Designing a minibinder against a DUF1579 domain

An isoleucine sits in a target loop, just past a pair of arginines and a histidine, offering a greasy side chain in charged surroundings. It belongs to a DUF1579 domain-containing protein from Pseudomonadota, and the sequence here may be just one domain of that protein.

The target sequence is: MRVIPEARLSIQPIRTQDDTTPPHSRICADGQPTDTIVAGVVREACVGRDSYYLLFMTEDIPYEEALHIHLLDPGMRRVESAQIGAPYATGSFRSLQLDGSGAVNFEFMGGTTWTVRVWDRPRRHIPFFSDPRGVSRTLRFSSRLQIDGAPVPAPAR

The starting binder, 65 residues in three helices, is: MSAEERARRRAEKLREIKELMREYFGDDADEEFARFLRYGPTDDDVDQLLRVLKKVLELERRRRQ

Nothing here is measured at the bench: every structure and every outcome is a computed prediction.

That isoleucine is I126, and like every residue numbered above 100 here, it is the target's. At the start, binder residues Y24, F25, L49 and L53 surround it, while F36 meets target F129 and V56 meets target F141. Charged binder side chains pair with the target's R123, R124, R133 and D148. Each variant is made from and compared with the baseline, the best design so far, which is initially the starting binder.

1. What happens with E31W in helix 2 and L53N in helix 3? The pair is predicted to be deleterious. E31 forms a salt bridge with target R123, whereas tryptophan only grazes Q146. N53 still lies against I126, but brings a polar amide to a hydrocarbon surface. Either change could be responsible, and new packing around target F129 does not compensate. The baseline stands.

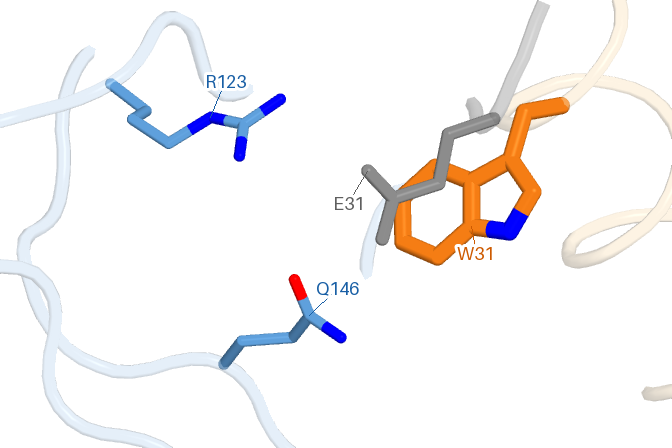
E31W beside target R123 and Q146, with the old side chain gray, the new one orange and target residues blue. These views use one predicted model apiece and draw its polar contacts as dashes; the discussion ignores those that don't recur across predictions.

2. How about E31Y with its neighbor E32Q? The prediction is strongly deleterious, and the variant is dropped. In the baseline, E31 pairs with target R123 and E32 brushes S130 and Q146. With both charges removed, the binder cannot be placed reliably. Losing attraction to an arginine-rich site is a plausible cause, though the two changes cannot be separated.

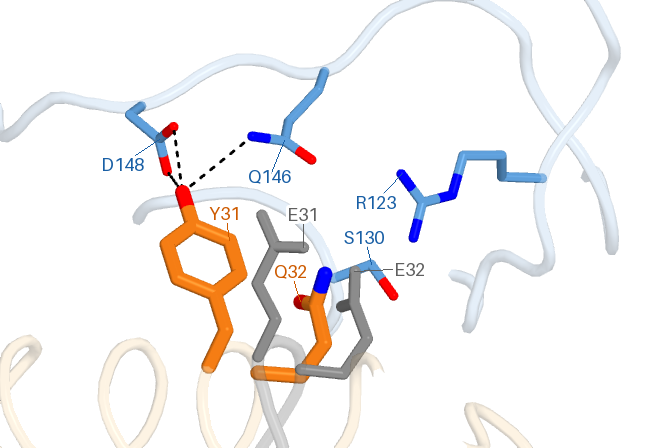
E31Y and E32Q, with target R123, S130, Q146 and D148.

3. What does Q48M do in helix 3? It is predicted to be neutral. Glutamine hardly reaches target F129, while methionine settles against the ring. The pairing is chemically reasonable, but an added contact need not improve a design, and Q48 stays.

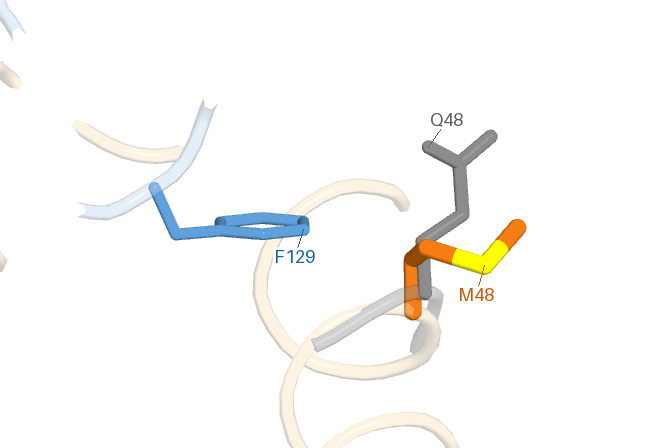
Q48M next to target F129.

4. What follows from E31D, which keeps the charge and shortens the side chain? This change is predicted to be strongly deleterious. Where glutamate bridges to target R123, aspartate leaves no dependable model of the complex. Reach seems to matter as well as charge, although the contacts do not explain why aspartate fares worse than the variant carrying tryptophan. E31 remains.

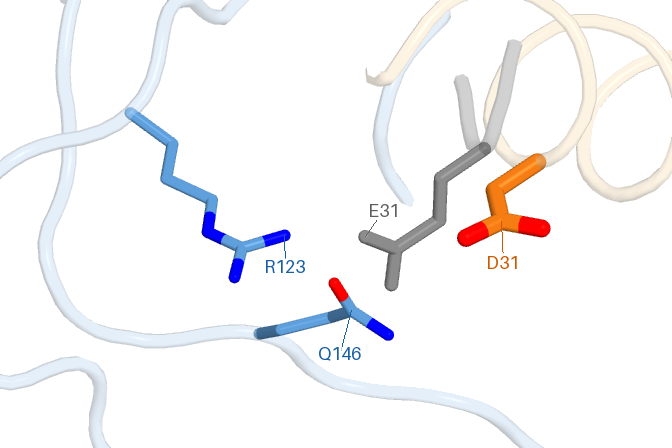
E31D, with target R123 and Q146.

5. And E32H, one position along helix 2? It comes out as deleterious in the prediction and is set aside. Glutamate skims target S130 and Q146, and histidine skims R124 and S130. Such light contacts explain little, but binder Y24 also loses its hydrogen bond to the backbone of H125, so the cost may be indirect.

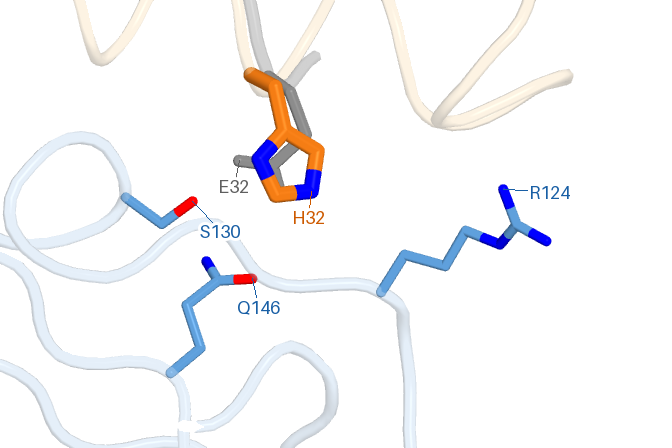
E32H near target R124, S130 and Q146.

6. What if helix 1 takes E23P and helix 2 takes D28G? Together they are predicted to be neutral, and neither is kept. Position 23 goes from no steady contact to a glancing one with target R124. Glycine gives up D28's packing and salt bridge with R123, which suggests that this bridge is dispensable.

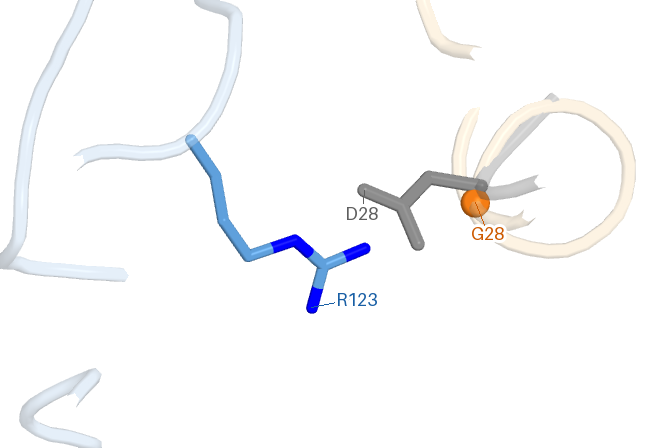
D28G beside target R123.

7. How does the binder fare with Y39N in helix 2 and L49Q in helix 3? The predicted effect is neutral, leaving the baseline in place. Y39 rests on target D131 and P132 and hydrogen-bonds to D148; asparagine keeps P132 and bonds to the backbone of R133. Q49 retains leucine's contact with F129 but loses I126. A neutral pair can mean either that both changes are harmless or that they cancel.

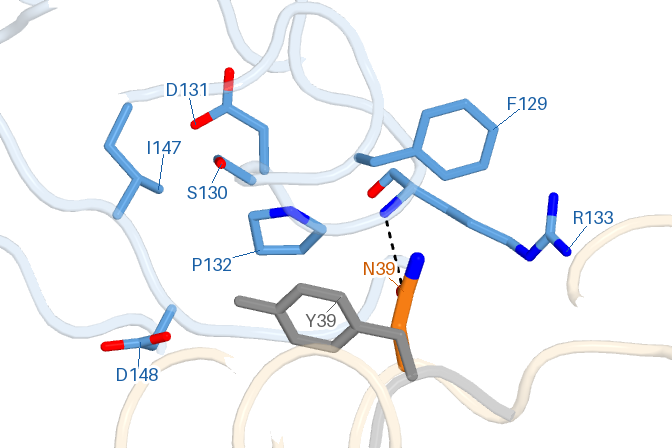
Y39N among target residues including D131, P132, R133 and D148.

8. What comes of Y24E in helix 1 with E60Q in helix 3? A strongly deleterious effect is predicted, with no trustworthy placement of the binder. Y24 lies against target R124 and I126 and hydrogen-bonds to the backbones of H125 and F141, while E60 pairs with R124. The variant removes both a ring and a salt-bridging charge, and either loss may contribute. It is discarded.

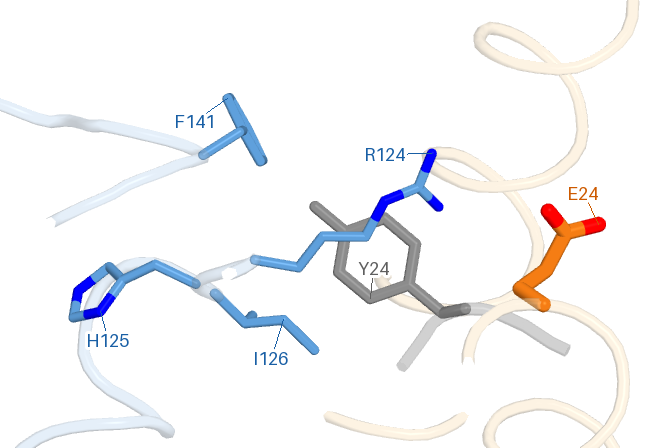
Y24E laid onto the earlier design's pose, with target R124, H125, I126 and F141.

9. How does the interface respond to L49W in helix 3? The change is predicted to be deleterious, so leucine stays. L49 touches both I126 and F129 on the target, but tryptophan holds only F129. Although binder V52 gains contact with F129, F36 loses it, and Y24 loses its bond to the F141 backbone. The larger ring probably unsettles its neighbors.

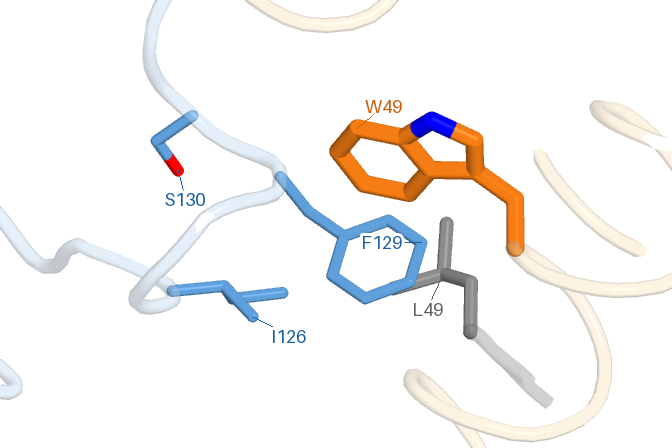
L49W, with target I126, F129 and S130.

10. What does Y39N do alone? It is predicted to be strongly beneficial and becomes the baseline. Tyrosine's hydrogen bond to target D148 goes, as does binder R38's salt bridge there. Asparagine instead bonds to the D131 backbone and stays against P132, while the backbones of N39 and G40 bond to R133. The smaller polar residue appears to fit this target loop more closely. By comparison, L49Q seems to cancel that benefit in variant 7.

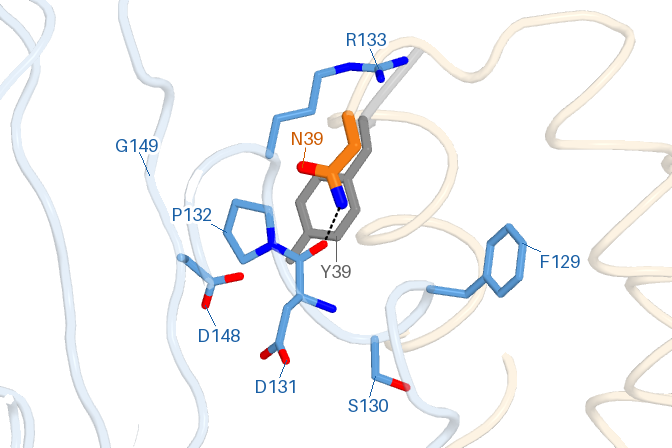
Y39N, with the target stretch from F129 to R133, plus D148 and G149.

11. What about R35E in helix 2 with V56A in helix 3? The combination is predicted to be strongly deleterious and is not kept. R35 bonds to the backbones of target S130 and I147, lies along Q146 and pairs with D148, while V56 touches F141. The variant has no convincing bound arrangement. Repulsion between E35 and D148 is a likely cause, but this pair alone cannot clear V56A.

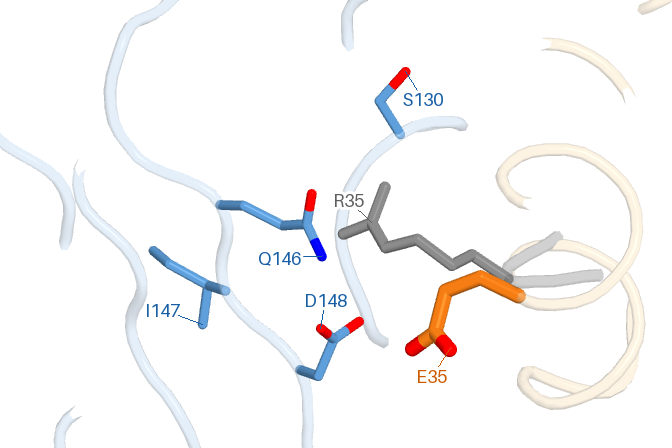
R35E laid onto the earlier design's pose, with target S130, Q146, I147 and D148.

12. Where do M21Y in helix 1 and D45E in helix 3 lead? They are predicted to be beneficial, and both join Y39N in the baseline. M21 has no steady partner, whereas tyrosine reaches target I126. E45 preserves the salt bridge to R133 with a longer side chain, and binder Q48 slips off F129. Better burial of I126 or an easier reach to R133 could account for the gain.

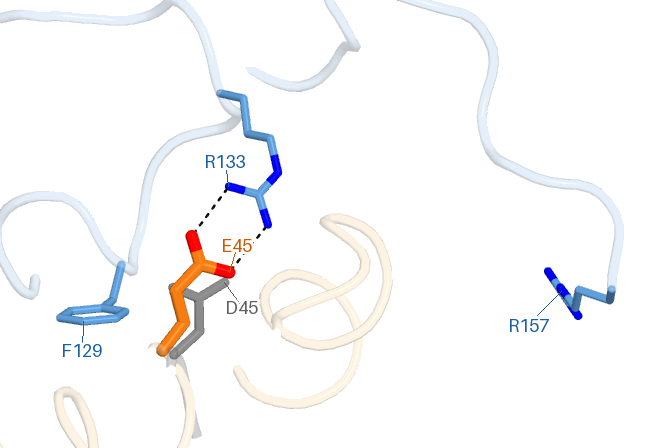
D45E, with target F129, R133 and R157.

13. What is the effect of E58A in helix 3? Neutral is the prediction. Neither glutamate nor alanine makes lasting contact with the target, so the interface has little to gain or lose. The baseline keeps E58.

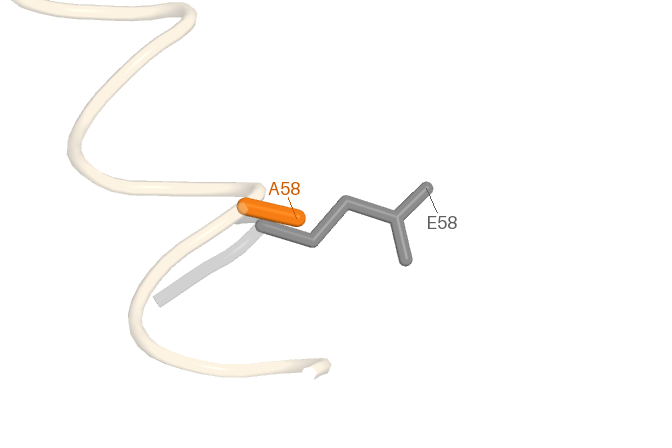
E58A, with no target residue close enough to be drawn.

14. And V56L, in the same helix? It is predicted to be neutral and is not adopted. Valine sits against target F141, and leucine extends to I126 as well. There seems to be room for the extra carbon, perhaps with little reward because I126 is already well covered.

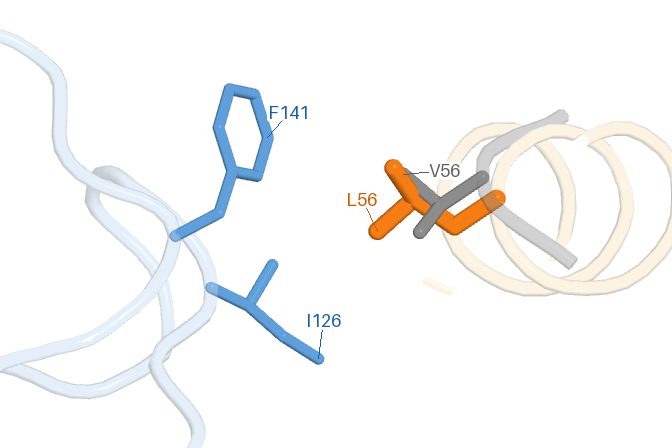
V56L beside target I126 and F141.

15. What happens with Y24Q in helix 1 and G40R in the loop after helix 2? The variant is predicted to be deleterious, and the baseline holds. Q24 keeps its backbone bond to target R124 but loses the ring's packing and the bonds to H125 and F141. R40 makes the same backbone bond to R133 as glycine. Losing tyrosine is the likelier cause, though contacts also shift along helix 2, where R35 releases the S130 and I147 backbones.

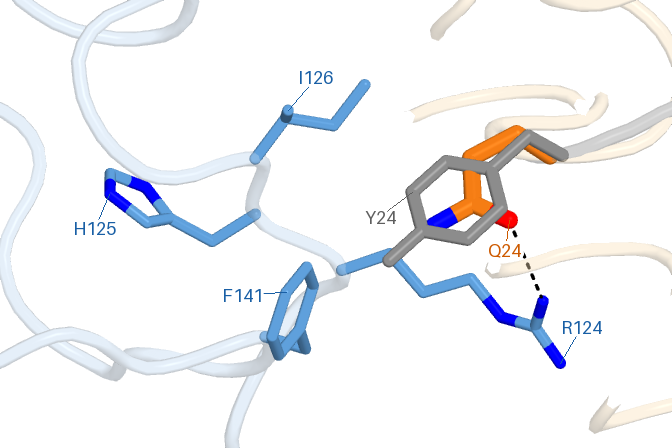
Y24Q, with target R124, H125, I126 and F141.

16. How do V56A and E60M fare together in helix 3? Their predicted effect is neutral, and neither is carried forward. Alanine still touches target F141, and methionine lies along R124 in place of a salt bridge. R35 loses its bonds to the target backbone, while E32, R38 and Q48 pick up contacts. Tolerance of alanine here points to R35E as the main problem in variant 11.

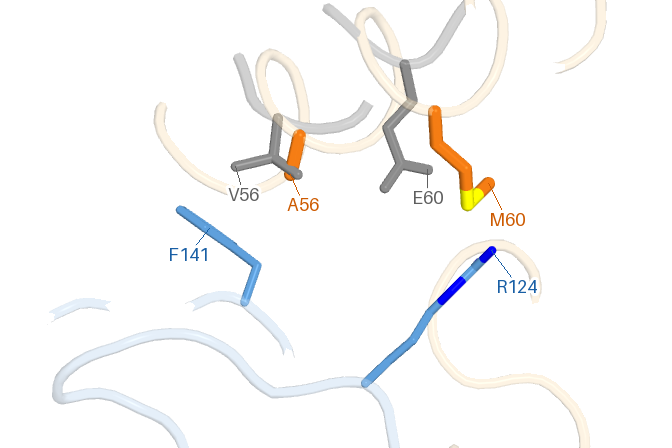
V56A and E60M, with target R124 and F141.

17. What do K13N and K18L do in helix 1? They are predicted to be neutral, so both lysines stay. Neither position steadily engages the target before or after. Removing positive charge away from the interface apparently offers little, even against an arginine-rich site.

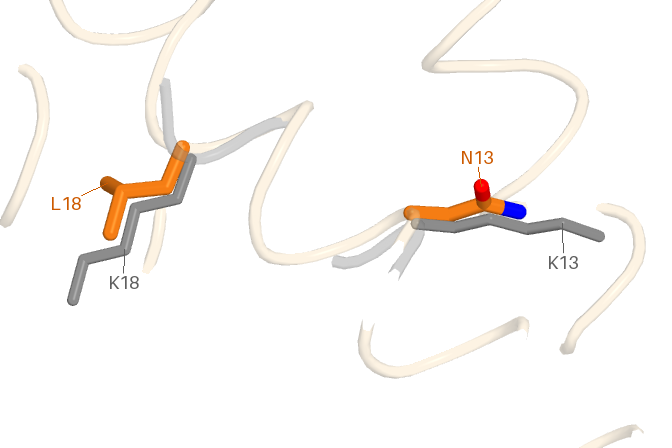
K13N and K18L, with no target residue near enough to be drawn.

18. What comes of D28Q in helix 2? The change is predicted to be neutral, and D28 stays. Its packing and salt bridge with target R123 dwindle to a light touch, much as with glycine in variant 6. R35 again lets go of the S130 and I147 backbones, while E32 gains a bond to S130, suggesting that this polar network can rearrange at little cost.

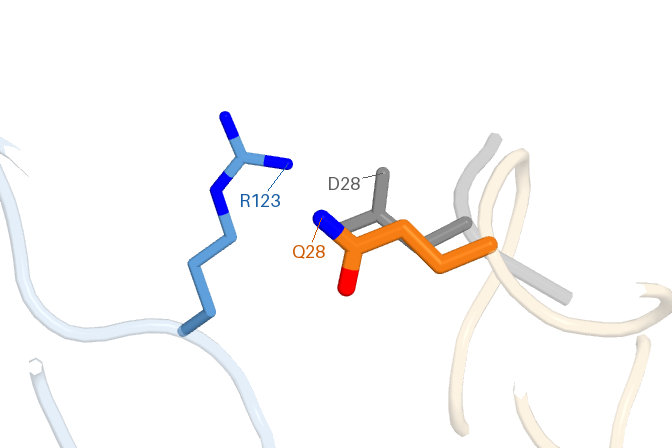
D28Q next to target R123.

The best design overall is variant 12, which carries M21Y, Y39N and D45E. Together these changes are predicted to be strongly beneficial relative to the start, and the interface is modelled with confidence.

Its sequence is: MSAEERARRRAEKLREIKELYREYFGDDADEEFARFLRNGPTDDEVDQLLRVLKKVLELERRRRQ

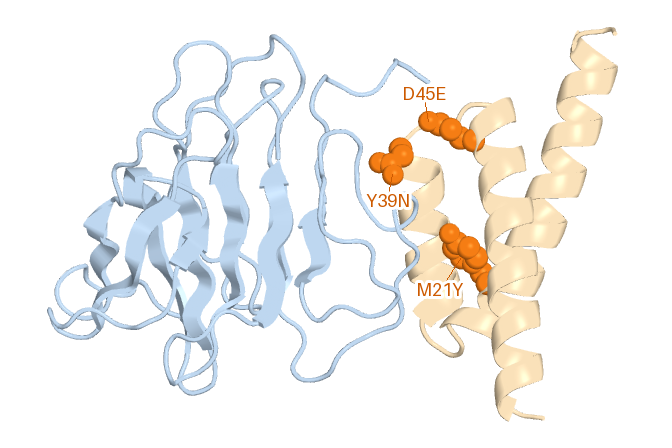
The whole final complex, with the target pale blue, the binder pale orange and the side chains that differ from the start as orange spheres.

So what does this target want from a binder? The predictions favor a hydrophobic face over its I126, F129 and F141, supplied by binder Y21, Y24, F25, F36, L49, L53 and V56. Tyrosine at 24 combines packing with hydrogen bonds to the target backbone, and leucine suits 49 better than bulky tryptophan or polar glutamine. The clearest predicted gain comes from asparagine at 39, a small polar residue that engages the target loop from D131 to R133.

Around that face, the predictions favor glutamate at 31 for target R123, arginine at 35 for D148, and an acid at 45 for R133, with E45 and Y21 supported only as a pair. Positions 28, 48, 56 and 60 tolerate the changes tried, as do 13, 18 and 58 away from the site. The predictions argue against shortening E31, placing histidine at 32 or enlarging L49 to tryptophan and, on the evidence of paired changes, against removing the ring at 24 or reversing the charge at 35.